The target is prophage Lp2 protein 33, with the sequence: MKYRKKPVVVEAVLWNGNNYKEVIDFAENKIWFDALGNIWIATLEGDMIAKKGDYIIKGVQGEFYPCKPDIFAETYEEVKYLNILASI

The starting design is a 72-residue minibinder, with the sequence: MLKFKNISEDKAKIILNSPVFSAAIRSVMKEIKEEEIEGEKVDVFRVIFDGKKYQLYAERNGDDFTVTAEEE

Predicted structure:
Amino acid sequence: MKYRKKPVVVEAVLWNGNNYKEVIDFAENKIWFDALGNIWIATLEGDMIAKKGDYIIKGVQGEFYPCKPDIFAETYEEVKYLNILASI
Amino acid sequence: MLKFKNISEDKAKIILNSPVFSAAIRSVMKEIKEEEIEGEKVDVFRVIFDGKKYQLYAERNGDDFTVTAEEE
């Protein structure tokens, strides 16, 4: 039996190695920094690591997880909202 | 200025003297507003070191600040 996964919209922040406050504000007490500049993320399956250049994704249930940049580019796209008033 | 709770002094010094953590602390402290209350502890960020998780706090004391580390 074949199934199609329902599409969802998620939020994500790129960890660039310097945007500490942005990722802290985004990740809501679910992250820790290590001495190598990685981010450790508490997930339902245990702690996972986001390296510099990885995305931190907030899932639809509020769970956080890392995503490598090449996989993020292949599997996610920016949501673009059309603003009819702005197009007039 | 260093203060330690629930952590050995040696381990706290290693954490707080790390070039990575020091840069992170300075980066976050730059964004603390001028109106921050004197002597009030502010959550700075959380770190993991040697397999253990810690909360870092900052407390303003005039032109200086004190960073403390507390094991979670």
């Amino acid at each position: 039996m074949k199934y199609r996964k329902k599409p969802v919209v998620v939020e994500a922040v790129l960890w660039n190695g310097n945007n500490y406050k942005e990722v802290i504000d985004f990740a809501e007490n679910k992250i820790w920094f290590d001495a190598l500049g990685n981010i450790w993320i508490a997930t339902l399956e245990g702690d996972m690591i986001a390296k510099k250049g990885d995305y931190i994704i907030k899932g639809v249930q509020g769970e956080f997880y890392p995503c490598k940049p090449d996989i993020f580019a292949e599997t996610y796209e920016e949501v673009k909202y059309l603003n009819i008033l702005a197009s007039i | 200025m260093l203060k330690f709770k629930n952590i050995s002094e040696d381990k706290a010094k290693i954490i707080l003297n790390s070039p990575v953590f020091s840069a992170a602390i300075r980066s976050v402290m730059k964004e603390i507003k001028e109106e921050e209350i004197e002597g009030e502890k502010v959550d700075v960020f959380r770190v993991i070191f040697d397999g253990k998780k810690y909360q870092l706090y900052a407390e303003r004391n005039g032109d200086d600040f004190t960073v403390t580390a507390e094991e979670e």

The site on the target combines a helix bearing Tyr20, Lys21 and Ile24 with a strand running from Ile31 to Asp34. Asn29 and Ala35 lie in the flanking loops, and Trp15, Trp40 and Asp47 on other strands. The binder meets this surface mainly with its second helix and its second strand, which pairs with the target's backbone at Phe33. All structures and outcomes here are computed predictions, and none has been checked by experiment. Each mutant is made from and compared with the baseline, the best design so far, which at first is the starting design.

The first mutant changes Glu31 to Trp and Arg46 to Phe. Glu31, on the binder's second helix, rests against target Lys21. Arg46, on the second strand, lies against target Asn29 and Trp32, hydrogen-bonds to the backbone of Asn29, and pairs its own backbone with that of Phe33. This variant is predicted to be a far weaker binder than the baseline. It has no reliable modelled placement on the target, so there are no new contacts to interpret. Both edits trade a charged side chain for an aromatic one, and either could be responsible.

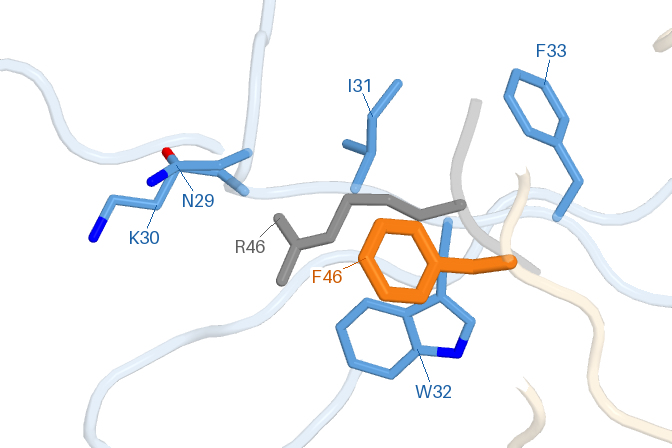
Arg46 to Phe is shown with the old side chain in gray, the new one in orange, and target residues Asn29 through Phe33 in blue. The close-ups each come from a single predicted structure, whose polar contacts are dashed; the discussion ignores those that don't recur across predictions.

The next mutant changes Phe21 to Arg on the binder's second helix and Phe45 to Tyr on its second strand. Phe21 touches target Phe33, Asp34 and Ala35, while Phe45 touches target Ile24 and Phe33. With these edits in place, the target is expected to be engaged less well than by the baseline. Tyr45 keeps the old partners, but Arg21 reaches only Ala35, which binder Val20 no longer touches. A charge or a hydroxyl may be unwelcome beside this largely nonpolar patch, though their effects cannot be separated.

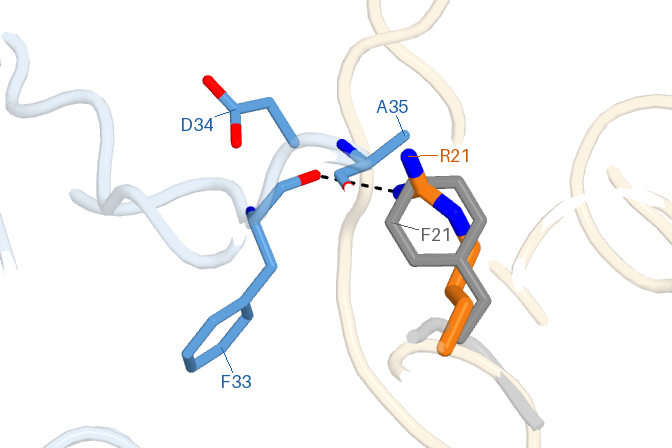
Phe21 to Arg is shown beside target Phe33, Asp34 and Ala35.

A single edit, Arg46 to Tyr, replaces the binder side chain that lies along target Trp32 and bonds to the backbone of Asn29. When binding is modelled, the edit hurts it greatly, and no dependable complex emerges. The likely reason is that a rigid ring, even one with a hydroxyl, cannot reproduce the flexible reach and hydrogen bonding of arginine.

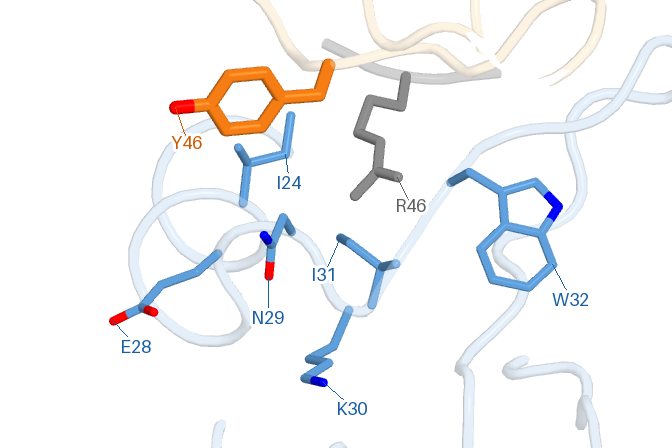
Arg46 to Tyr is shown with target Ile24 and Glu28 through Trp32.

Arg46 to Leu puts an aliphatic side chain at the same binder position, next to target Asn29 and Trp32. The change seems to hurt predicted binding severely. The binder's position on the target becomes uncertain. Leucine can offer nonpolar packing but no side-chain hydrogen bond, which suggests that a greasy surface alone is insufficient here.

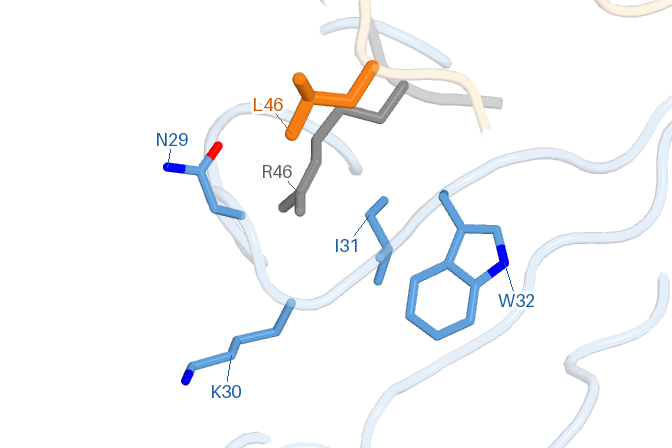
Arg46 to Leu is shown with target Asn29, Lys30, Ile31 and Trp32.

Another mutant combines Glu31 to Gln with Lys53 to Met. Glu31 touches target Lys21, and Lys53, on the binder's third strand, leans on target Trp32 and forms a salt bridge with target Asp47. The variant is computed to be a much weaker binder than the baseline, with no trustworthy bound arrangement. Each edit roughly preserves size while removing a charge. Loss of the salt bridge is a plausible cause, but the edit at position 31 may contribute.

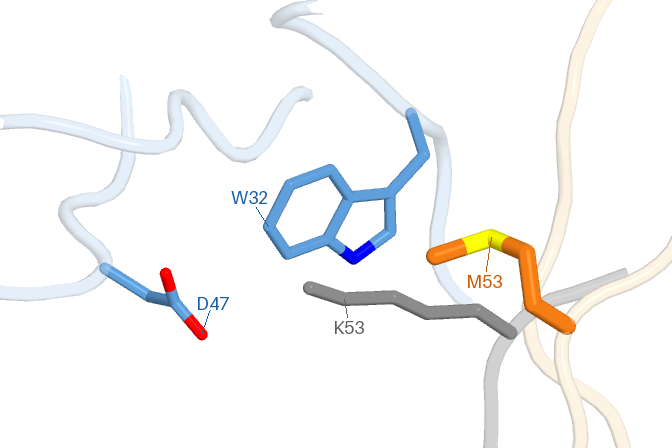
Lys53 to Met is shown with target Trp32 and Asp47.

Val28 to Lys is next paired with Arg46 to Tyr. Val28, on the binder's second helix, only grazes target Tyr20 and Ile24, whereas Arg46 holds target Asn29 and Trp32. With both edits in place, predicted engagement is far worse than for the baseline. No convincing complex forms in the model. Tyr46 alone is already damaging, so this says little about Lys28 except that it does not compensate.

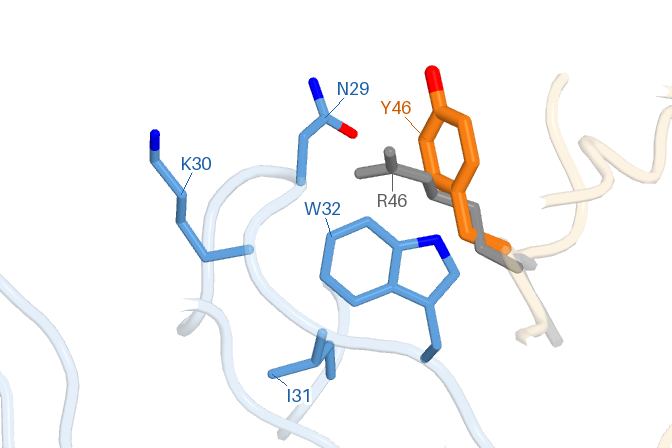
Arg46 to Tyr is shown near target Asn29 through Trp32, with the mutant superimposed on the baseline's pose.

Val20 to Phe enlarges a residue on the binder's second helix that touches target Ala35. Evaluated computationally, the edit neither helps nor hurts binding appreciably, and it is not kept. The ring reaches target Trp15, Tyr20, Phe33 and Gly37. These contacts do not explain the lack of gain, but they show that a broader footprint need not make a better design.

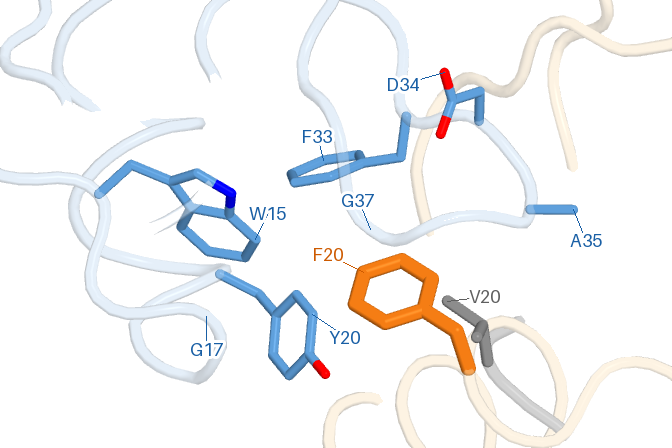
Val20 to Phe is shown among target residues including Trp15, Tyr20, Phe33, Ala35 and Gly37.

The following mutant changes Val28 to Met, at the fringe of target Tyr20 and Ile24, and Arg46 to Trp, against target Asn29 and Trp32. In the prediction, the pair seems to do great harm, leaving the bound geometry unresolved. Losing arginine is the likelier cause, given the single edits at position 46, although neither Met28 nor Trp46 is tested alone.

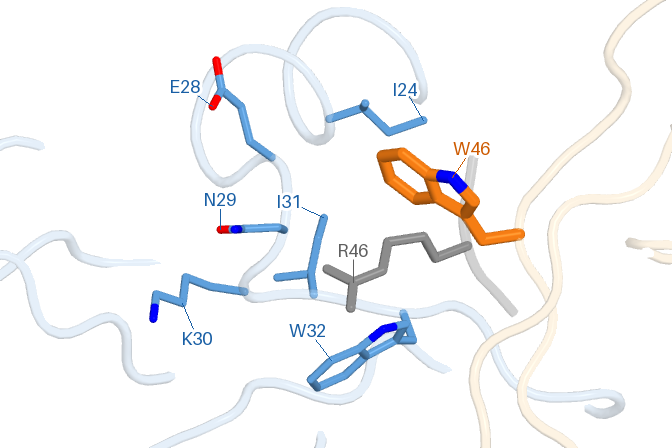
Arg46 to Trp is shown with target Ile24 and Glu28 through Trp32.

Arg46 to Glu reverses the charge of the binder side chain that bonds to the backbone of target Asn29. This variant is predicted to bind far more weakly than the baseline and cannot be placed with confidence. Glutamate cannot donate a hydrogen bond to a backbone carbonyl. Together with the aromatic and aliphatic replacements, it suggests that the site favors arginine's long, positively charged donor.

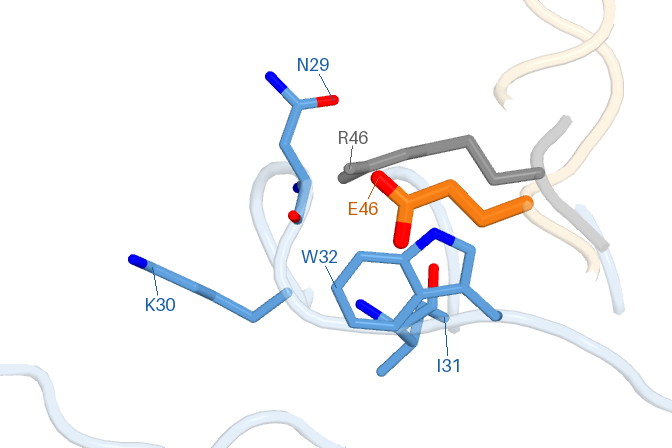
Arg46 to Glu is shown near target Asn29 through Trp32, with the mutant overlaid on the baseline's pose.

Lys53 to Met now accompanies Glu72 to Ile. Lys53 contacts target Trp32 and Asp47, and Glu72, at the binder's C terminus, hydrogen-bonds to the same tryptophan. With these edits in place, the target is expected to be engaged much less well than by the baseline. The model offers no reliable interface. Neither new side chain can make its predecessor's polar interaction, which may account for the decline.

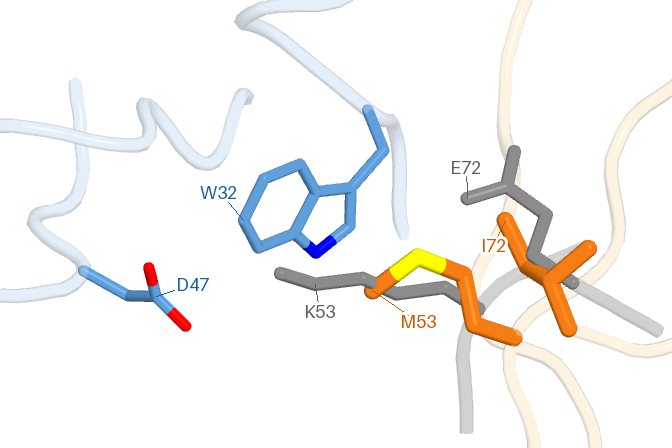
Lys53 to Met and Glu72 to Ile are shown with target Trp32 and Asp47.

Lys53 to Val alters only the binder residue spanning target Trp32 and Asp47. Modelled binding is hurt by this edit. Valine still touches Trp32, but the salt bridge is gone. Elsewhere, binder Ser18 gains packing and a hydrogen bond at target Ala35, and binder Ser27 bonds to target Tyr20, while binder Val20, Glu31 and Glu72 lose their contacts. The missing charge pair probably matters, although the wider rearrangement may also play a part.

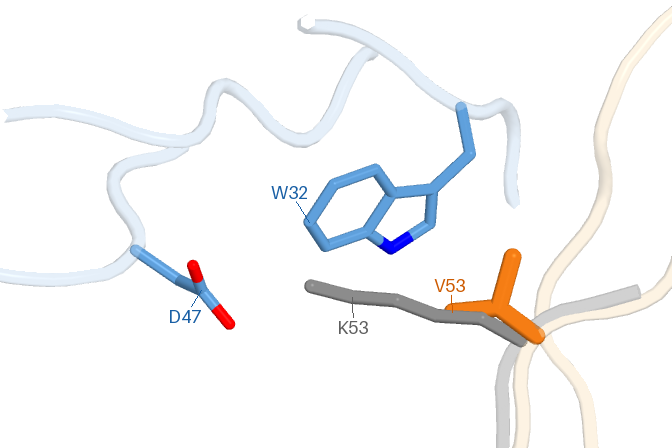
Lys53 to Val is shown with target Trp32 and Asp47.

Phe21 to Trp enlarges the binder ring that sits against target Phe33, Asp34 and Ala35. The change seems to do essentially nothing to predicted binding, so the baseline stands. Tryptophan retains those contacts and adds hydrogen bonds to the backbones of Phe33 and Asp34, while binder Phe45 gains contact with target Tyr20. The cost of accommodating a larger ring may offset these additions.

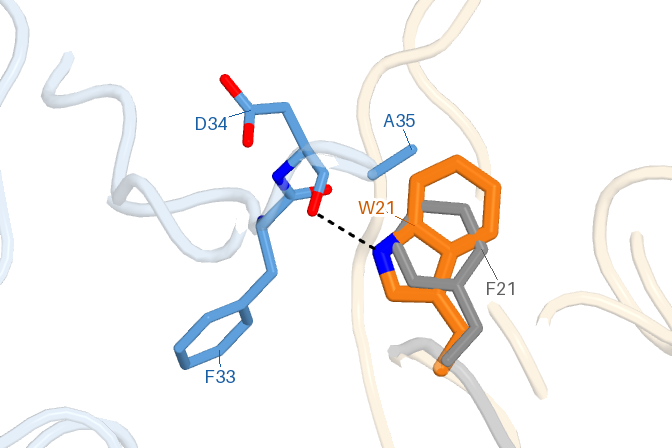
Phe21 to Trp is shown beside target Phe33, Asp34 and Ala35.

Phe21 to Ile puts a smaller, branched side chain in place of that same ring against target Phe33, Asp34 and Ala35. This variant is predicted to be a stronger binder than the baseline, and Ile21 is carried forward. Isoleucine touches only Ala35, so the contacts do not explain the gain. One possibility is that a compact nonpolar residue lets the binder's helix sit more comfortably beside the target's strand.

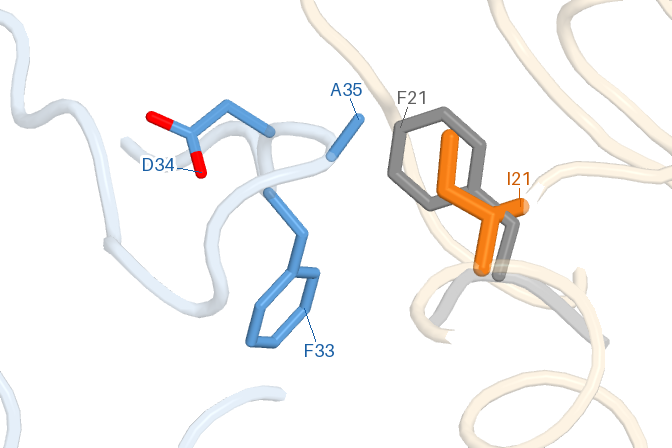
Phe21 to Ile is shown beside target Phe33, Asp34 and Ala35.

On this new baseline, Ile48 to Gln changes a residue of the binder's second strand that nestles against target Trp32, Asp34 and Trp40 and pairs with the backbone of Phe33. With the edit in place, computed engagement is far worse. Glutamine keeps the backbone bond and the Trp40 contact but loses Trp32 and Asp34. Strand pairing apparently needs the support of a nonpolar side chain against the tryptophans.

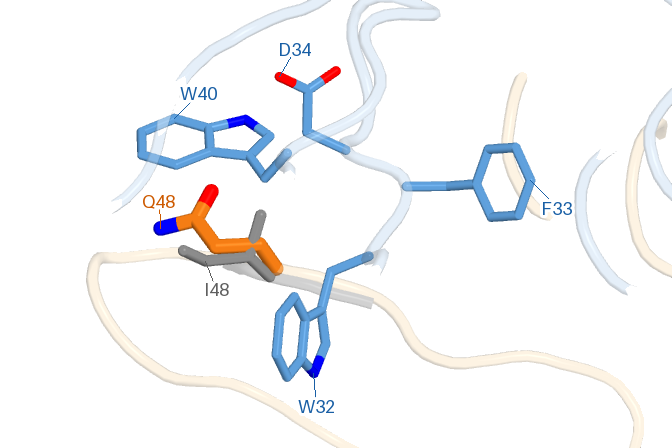
Ile48 to Gln is shown with target Trp32, Phe33, Asp34 and Trp40.

The next mutant changes Val20 to Gly and Glu72 to Tyr, binder residues that contact target Ala35 and Trp32, respectively. When binding is modelled, the pair hurts it greatly. Gly20 makes a backbone hydrogen bond with Ala35, which binder Ser18 now touches, and Tyr72 both bonds to Trp32 and rests against it. These contacts give no clear reason for the loss. Glycine may destabilize the helix and remove useful nonpolar bulk, but its effect is not isolated.

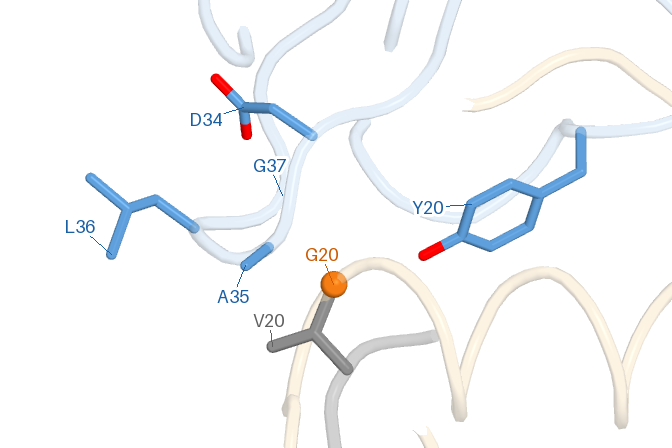
Val20 to Gly is shown with target Tyr20 and Asp34 through Gly37.

Another mutant changes Ala24 to Leu and Phe45 to Met. Ala24, on the binder's second helix, touches target Tyr20, and Phe45 touches target Ile24 and Phe33. The combination seems to help predicted binding, and both edits join the baseline. Leu24 stays on Tyr20, while Met45 keeps only Phe33. Binder Val20 shifts from target Ala35 to Trp15 and Tyr20, binder Ser18 takes over from Ile21 at Ala35, and binder Glu31 leaves target Lys21. A larger helix residue and a more flexible strand residue may together allow a better fit, but neither can be credited alone.

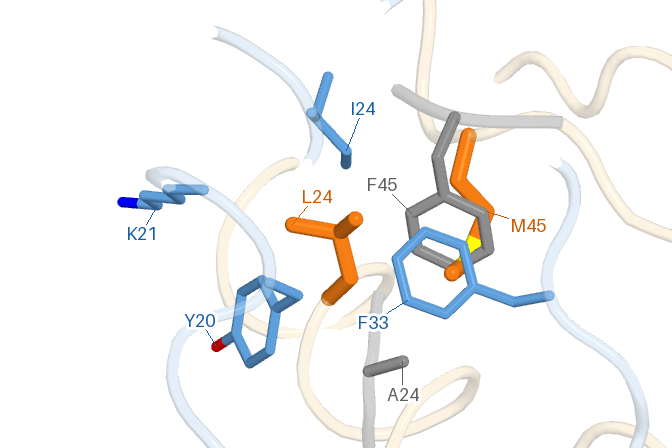
Phe45 to Met and Ala24 to Leu are shown with target Tyr20, Lys21, Ile24 and Phe33.

Glu36 to Asn removes a charge from a binder loop position that has no lasting contact with the target. The variant is essentially no different from the baseline in predicted binding, and the edit is not kept. Asparagine likewise makes no persistent contact, probably because the position lies outside the interface.

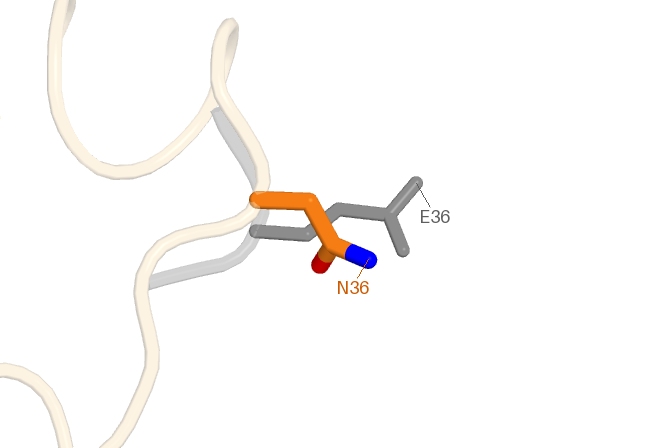
Glu36 to Asn is shown with no target residue near enough to be drawn.

The best design of the series carries Phe21 to Ile, Ala24 to Leu and Phe45 to Met. Its interface is modelled with confidence, and it is predicted to bind far better than the starting design. Its sequence is: MLKFKNISEDKAKIILNSPVISALIRSVMKEIKEEEIEGEKVDVMRVIFDGKKYQLYAERNGDDFTVTAEEE

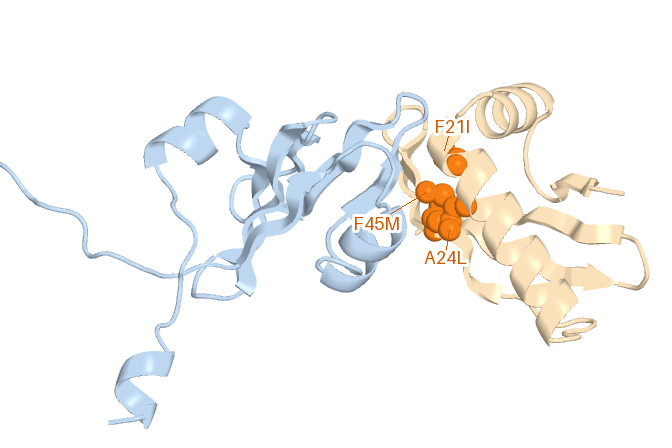
The whole final complex is shown with the target in pale blue, the binder in pale orange, and side chains that differ from the start as orange spheres.

The predictions favor a binder that pairs a strand with the backbone of target Phe33 and surrounds target Trp32. Binder position 46 calls for arginine, which in the final design bonds to the backbones of target Glu28 and Asn29. Position 48 suits a nonpolar residue such as isoleucine against target Trp32 and Trp40, and position 53 suits a lysine that can reach target Asp47. Binder Glu72 adds a hydrogen bond to Trp32, though its own contribution is untested.

Toward target Trp15, Tyr20 and Phe33, the predictions favor moderately sized nonpolar side chains on the binder: valine at 20, isoleucine at 21, and leucine at 24 together with methionine at 45. Binder Ser18 and Ser27 border this patch with hydrogen bonds to target Ala35 and Lys21. Larger aromatics at 20 or 21 add contacts without a predicted benefit. The changes to avoid are replacing Arg46, removing the charge at 53 and making position 48 polar, along with, on the weaker evidence of paired edits, glycine at 20 or arginine at 21.